Mutating a minibinder against a Gimesia nucleotide modification associated domain

The surface this binder covered was a mostly helical patch, with a short loop, on the nucleotide modification associated domain-containing protein from Gimesia sp. The binder had 68 residues and met the patch with two helices. All structures and binding changes described here were computational predictions, not experimental observations.

Target sequence: MAKNGEIVKIIESGYPVMMERFSDITKEQYDLFCRKQYDYGCGNITLGGDLDNDEDRMFALTALVIRMNDKVNRLKNIIVKHRGENAVEDETYMDAFKDLSVYGVIAQLVAEKVWGK

Starting binder: DDDDDDDEDGEGSEGGRRRLFRKLLAMFDRQARIIRRMYRNGTISKREFERMLRQIRRLVRMLHRMFQ

In silico complex, binder last:
Amino acid sequence: MAKNGEIVKIIESGYPVMMERFSDITKEQYDLFCRKQYDYGCGNITLGGDLDNDEDRMFALTALVIRMNDKVNRLKNIIVKHRGENAVEDETYMDAFKDLSVYGVIAQLVAEKVWGK
Amino acid sequence: DDDDDDDEDGEGSEGGRRRLFRKLLAMFDRQARIIRRMYRNGTISKREFERMLRQIRRLVRMLHRMFQ
Repeated sequence: MAKNGEIVKIIESGYPVMMERFSDITKEQYDLFCRKQYDYGCGNITLGGDLDNDEDRMFALTALVIRMNDKVNRLKNIIVKHRGENAVEDETYMDAFKDLSVYGVIAQLVAEKVWGK
Repeated sequence: DDDDDDDEDGEGSEGGRRRLFRKLLAMFDRQARIIRRMYRNGTISKREFERMLRQIRRLVRMLHRMFQ
């Protein structure tokens, strides 16, 4: 049975362009997140809540789901409804995907009670 | 055998969805009470309080869109 480190090497060897870009994307998102976190702080996610309190933590997660649903609706408008307009603005949907990816990470940090710590 | 909610609203999923929507609105009402208390206690500034209320109102609008 292959250990996780061996599996990673197999995949990196089999898909070198994809895996290099995957790595670069995660680094770029981390750096951009740090700059935005420096500018905005943690309060927009918790809205006064204490994540050690179960009810406050569920509120923060619920608010994230609502925000993510709104991003998905934007993607439906751009990709599904406008595909006949042939994507002059293709790169505008990338912001929604980047936001969704970051919200997924923030949700884990909130669920693990480490957001803002 | 708690089918009454489903039958009363015609389709059971619609009645359950209305109850979920109201429950979620109550969560936002609770959060507004929390930040009001924090403002009264001096834990947050007036500017922070107004910013947080604006975020709550924005999220409630998104919630309405989610359940339309």

On the target, Leu47, Phe59, Ala63 and Ile66 offered hydrophobic surface, while Glu55, Asp56, Arg67 and Asp70 supplied charge. Each round mutated the best design so far, called the parent.

1. I34K/M52Y/I56L was likely an improvement in predicted binding. On binder helix 1, Ile34 had only grazed the target, whereas Lys34 formed a salt bridge with target Asp56, which binder Arg30 gave up. On helix 2, Tyr52 lay against target Gly43 and Leu47, where methionine had covered Leu47 and Gly48; glycine leaves backbone exposed for a flat ring to rest on. Leu56 packed against target Leu47 and Phe59, while isoleucine had merely brushed Leu47. Binder Gln55 lost its contacts with target Asn44 and Arg67. No single mutation could take the credit, and all three were carried forward.

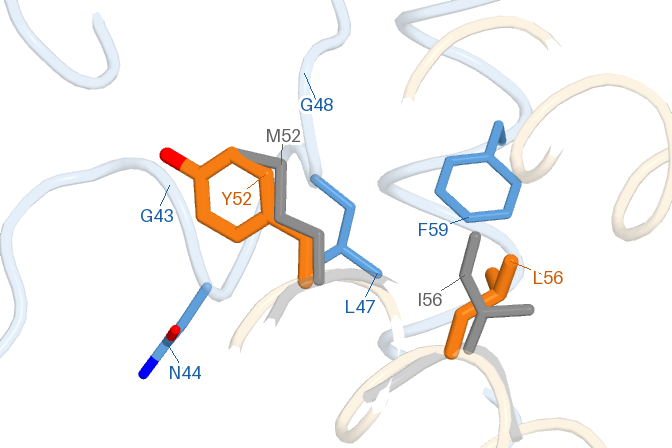
M52Y and I56L, with old side chains in gray, new ones in orange, and target Gly43, Asn44, Leu47, Gly48 and Phe59 in blue. Throughout, dashed lines are the polar contacts of just the one model drawn; only those that persist from model to model count as bonds in the text.

2. Engineered into the parent, M38Q/R51S/L59M was predicted to loosen binding. Gln38 on helix 1 added a hydrogen bond to the backbone of target Gly48. On helix 2, Ser51 lost the arginine's hydrogen bond to the backbone of target Tyr40, and Met59 kept target Ala63 and Arg67 but left Ile66. Those losses may have outweighed the gains, which included hydrogen bonds from binder Gln55. The parent stayed.

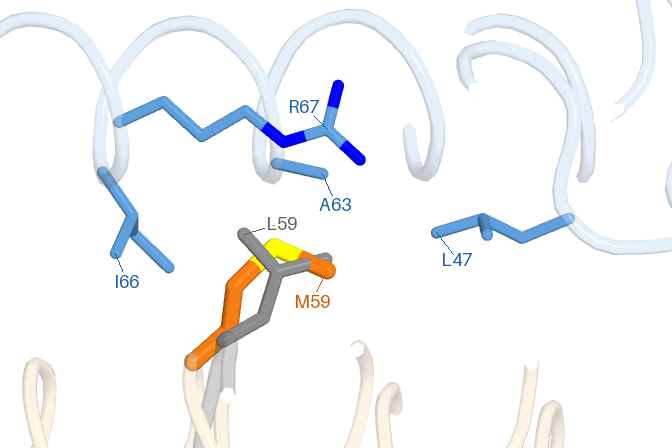
L59M beside target Leu47, Ala63, Ile66 and Arg67.

3. Within the binder, F28S/Y52L/L63E decreased the predicted affinity. Phe28 on helix 1 had spanned target Phe59 and Ile66, but the small serine hardly reached Phe59. Leu52 lacked the tyrosine's contact with target Gly43, and Glu63 put a charge against target Ile66 where leucine had been. Poorer hydrophobic packing was a plausible cause, and the set was dropped.

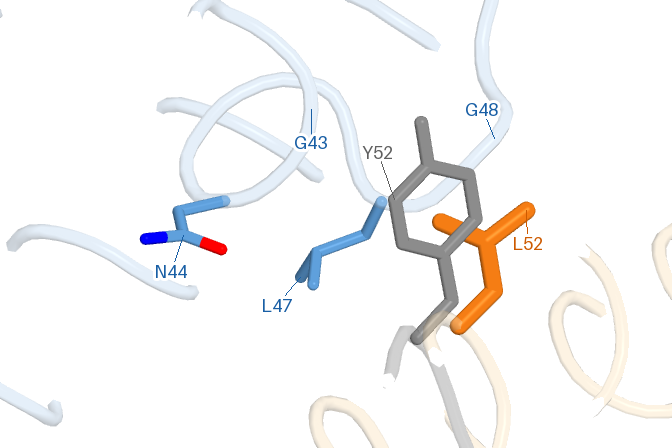
Y52L beside target Gly43, Asn44, Leu47 and Gly48.

4. M38Q alone came back flat for predicted affinity. Glutamine rested on target Gly48 as methionine had and added a hydrogen bond to its backbone, perhaps only replacing one to water. This suggested that the setback in round 2 came from R51S, L59M or the combination. Met38 was retained.

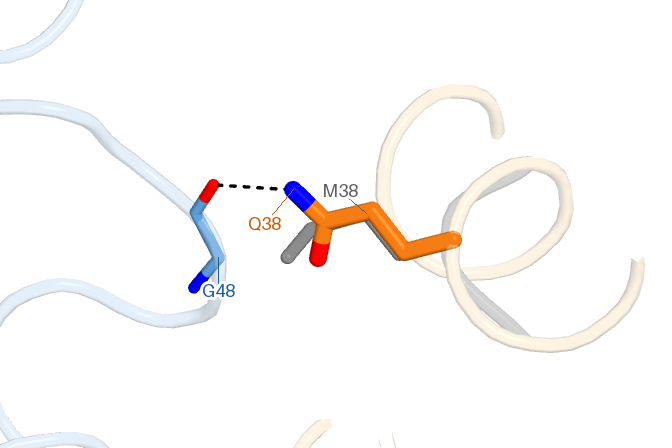
M38Q beside target Gly48.

5. With Q31R, the modelled interface was likely better than the parent's. Gln31 on helix 1 had hydrogen-bonded to the backbone of target Leu47 and leaned on Phe59. Arginine kept both interactions, packed against Leu47 too, and formed a salt bridge with target Asp56. Its long aliphatic stem and charged tip seemed well suited to a spot where hydrophobic surface met an acid. Binder Gln55 also regained target Asn44 and Arg67, while binder Leu59 slipped off Ile66. Q31R joined the parent.

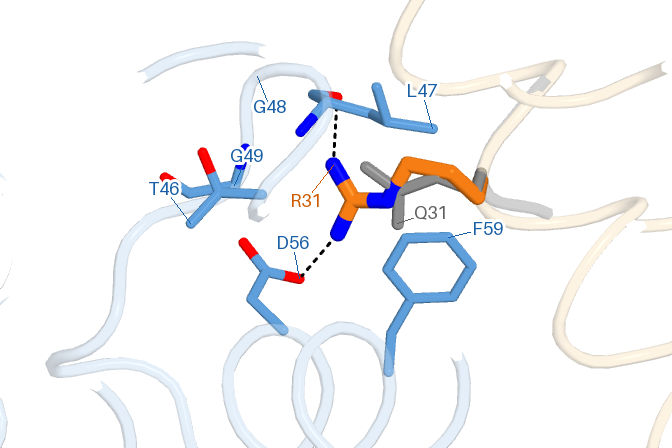
Q31R among target Thr46, Leu47, Gly48, Gly49, Asp56 and Phe59.

6. F28Y was likely a setback for predicted binding. Tyrosine still met target Phe59 but lost the phenylalanine's contact with Ile66. The only chemical difference was a hydroxyl, which may have been too polar or bulky for the ring to sit against both hydrophobic residues. Phe28 stayed.

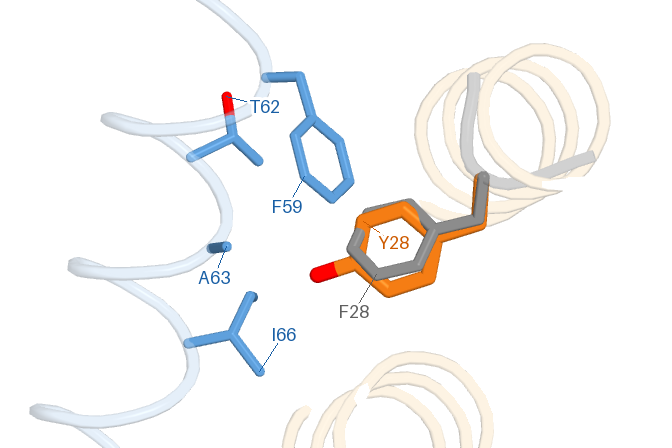
F28Y beside target Phe59, Thr62, Ala63 and Ile66.

7. Introducing K34R/I35V/R65P into the parent loosened the computed binding. Lys34 had paired with both target Glu55 and Asp56; arginine kept only Asp56 and added a hydrogen bond to the Gly48 backbone. Val35, like isoleucine, scarcely touched target Leu47. Pro65 removed the salt bridge to target Asp70 and, having no backbone NH, may have frayed the end of helix 2. None was kept.

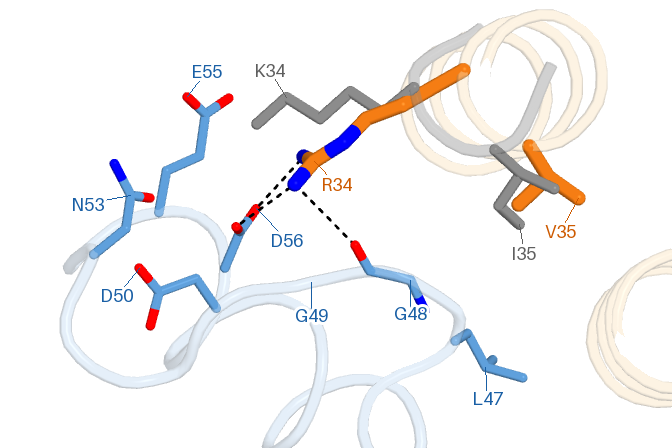
K34R and I35V near target Leu47, Gly48, Glu55 and Asp56.

8. The G10N change left the binder's expected affinity about the same. This position lay in the loop ahead of helix 1, where neither glycine nor asparagine made lasting contact with the target. The parent was unchanged.

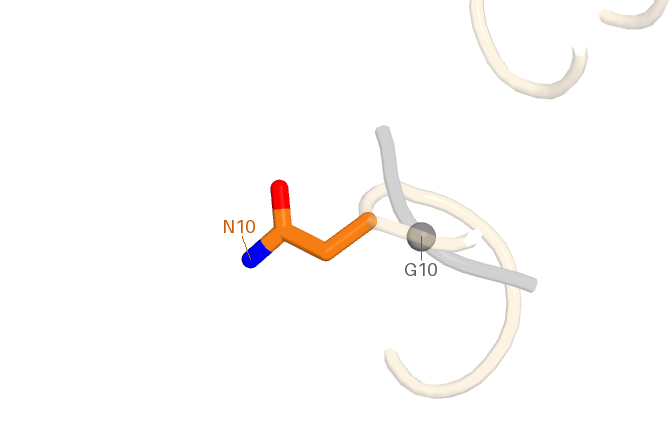
G10N, with no target residue close enough to draw.

9. For R22E, the affinity prediction was level with the parent's. The mutation reversed a charge on helix 1, but neither side chain steadily engaged the target, which probably explained the indifference. Arg22 remained.

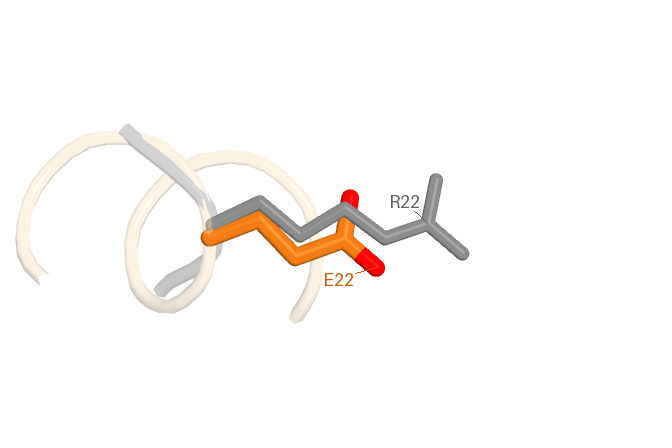
R22E, with no target residue within drawing range.

10. The interface computed for R51M/L59V/M66K was likely worse than the parent's. Binder position 51 stayed marginal, and Val59 kept target Ala63 and Arg67 while actually gaining Ile66. However, binder Met66 had packed against target Ile66, and lysine only brushed Asn69. Binder Arg31 and Gln55 also lost their hydrogen bonds to target Leu47 and Arg67, respectively. Any of these losses could have contributed, and the set was discarded.

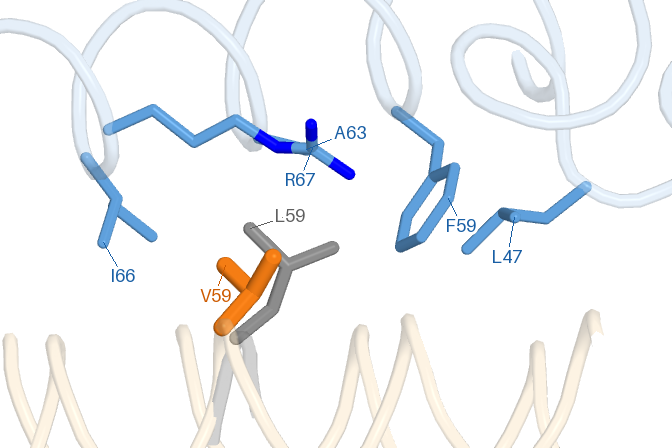
L59V among target Leu47, Phe59, Ala63, Ile66 and Arg67.

11. M62L was likely a wash for predicted binding. Met62 on helix 2 had lain across target Ile66, Arg67 and Asp70. Leucine gave up Arg67, while binder Leu59 regained Ile66, possibly an even trade. The parent kept methionine.

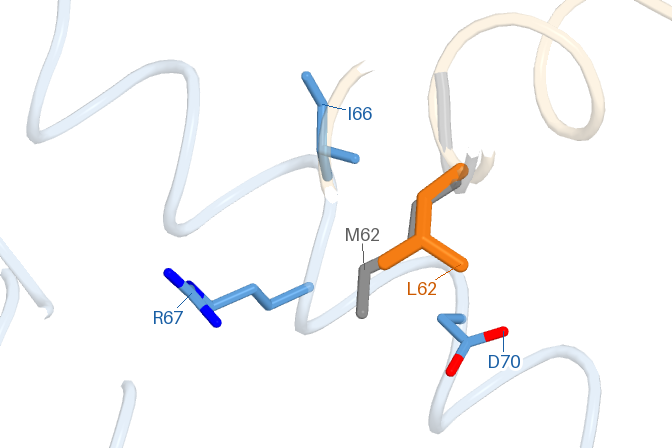
M62L beside target Ile66, Arg67 and Asp70.

12. Built into the parent, L24F/F28N/R30A was predicted to loosen binding greatly. On helix 1, Phe24 settled against target Thr62, which leucine had only skimmed. But Asn28 lost target Ile66 and nearly all contact with Phe59, and Ala30 lost the salt bridge to target Glu55. As in rounds 3 and 6, replacing Phe28 accompanied a decline, though its share here was not isolated. The parent stood.

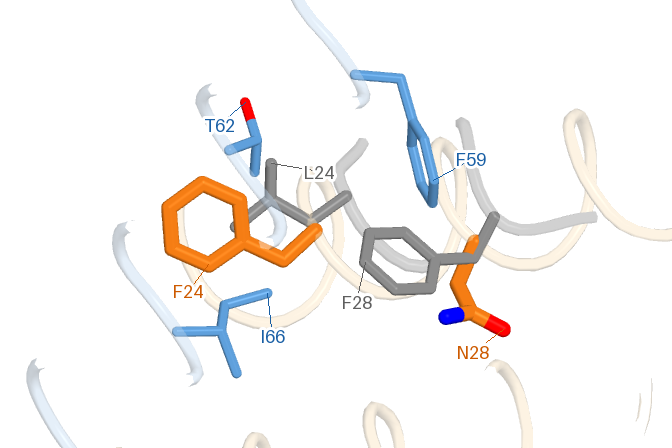
F28N and L24F beside target Phe59, Thr62 and Ile66.

13. Within the binder, M62S did not appreciably alter the modelled affinity. Serine exchanged the methionine's packing for a hydrogen bond to target Asp70, while binder Phe28 and Leu59 picked up target Thr62 and Ile66, respectively. Together with M62L, this suggested that methionine was dispensable here despite its broad contact. The mutation was not adopted.

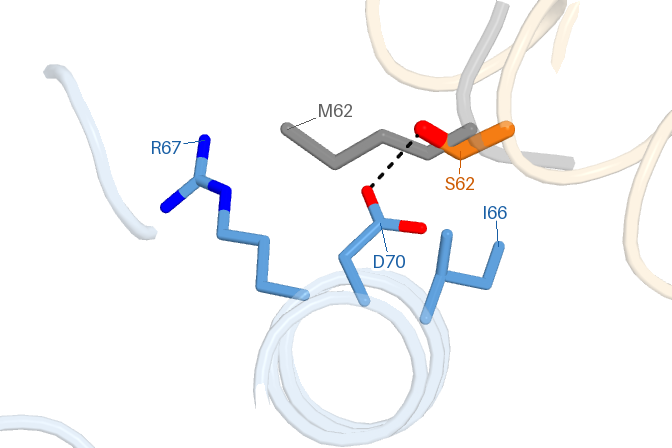
M62S beside target Ile66, Arg67 and Asp70.

14. Y52I/L63Y/R65H came back sharply down in predicted affinity. Ile52 held target Leu47 but lost Gly43 and Gly48, and binder Arg31 and Leu56 both stopped packing against Leu47. Tyr63 met target Ile66 as leucine had, while His65 lost the salt bridge to target Asp70. Weakening both ends of the helix 2 interface might have explained the size of the drop. The set was rejected.

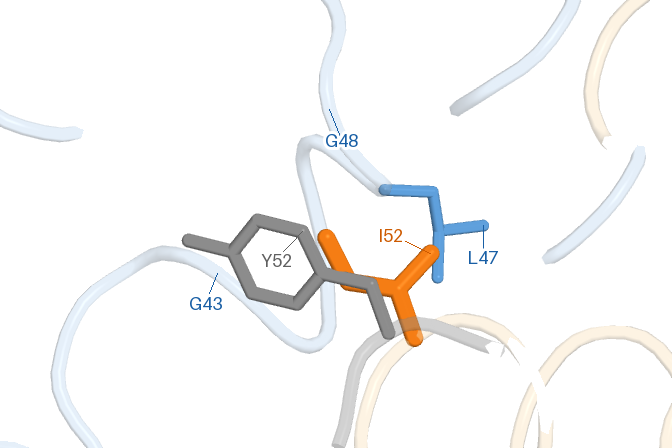
Y52I beside target Gly43, Leu47 and Gly48.

15. With M27D/R51Y/M62R, the predicted interface was likely far worse than the parent's. Met27 on helix 1 had covered target Phe59 and Thr62; aspartate lost Thr62 and set a charge against the Phe59 ring, where shedding water would be costly. Tyr51 gained packing against target Asn44, and Arg62 traded packing for a salt bridge with target Asp70. Binder Gln55 and Leu56 both came off target Leu47. The new contacts apparently did not compensate, and the parent was retained.

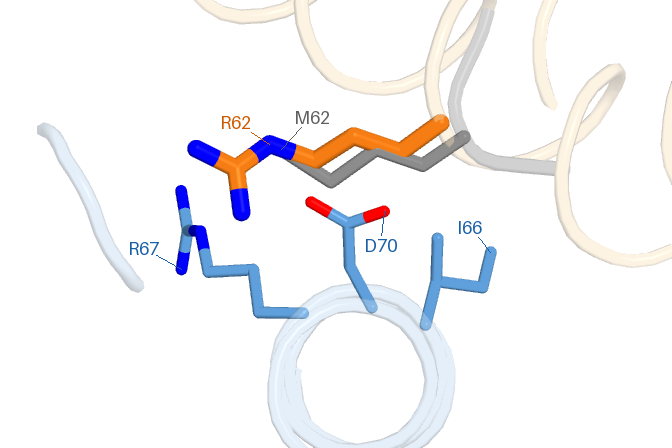
M62R beside target Ile66, Arg67 and Asp70.

16. R51L/L56I/L63P was likely a large setback for computed binding. Leu51, like arginine, hardly touched the target, and Ile56 kept target Leu47 but lost Phe59. Pro63 still met target Ile66, but proline could have distorted helix 2, consistent with binder Met66 losing Ile66. Binder Arg30 also lost its salt bridge to target Glu55. These mutations were not carried forward.

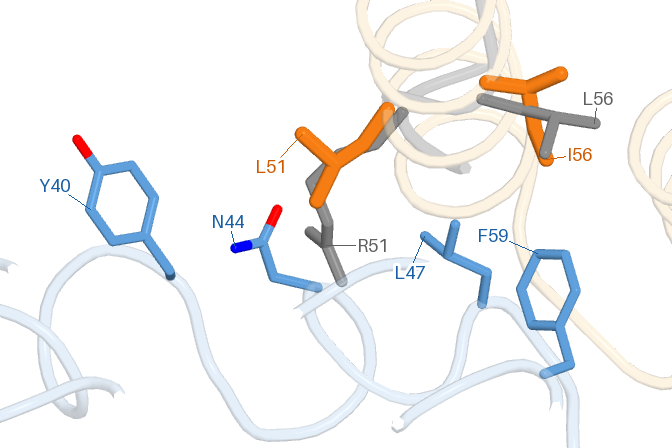
L56I and R51L near target Tyr40, Asn44, Leu47 and Phe59.

The best design overall came from round 5. It carried Q31R/I34K/M52Y/I56L and was predicted to bind far better than the start, with a confidently modelled interface.

Final binder: DDDDDDDEDGEGSEGGRRRLFRKLLAMFDRRARKIRRMYRNGTISKREFERYLRQLRRLVRMLHRMFQ

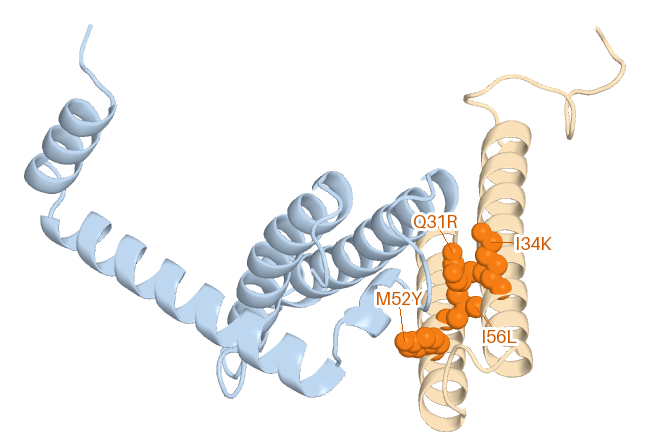
The final complex, with the target in pale blue, the binder in pale orange and the side chains changed from the start as orange spheres.

The predictions favored a binder that covered target Leu47, Phe59 and Ile66 with hydrophobic side chains and met the neighboring acids with positive charge. Single mutations gave the clearest support to binder Phe28, spanning target Phe59 and Ile66, and binder Arg31, combining packing, a backbone hydrogen bond and a salt bridge. Grouped mutations pointed, less certainly, to an aromatic ring at binder position 52, leucine at 56, and nonpolar residues at 27, 59, 63 and 66. They also favored binder Arg30 and Lys34 facing target Glu55 and Asp56, and binder Arg65 facing target Asp70.

The predictions disfavored replacing binder Phe28, even with tyrosine, along with sets that put proline in helix 2 or charge at binder positions 27, 63 or 66. Leucine or serine at 62, glutamine at 38 and the two mutations away from the interface were tolerated but brought no predicted gain.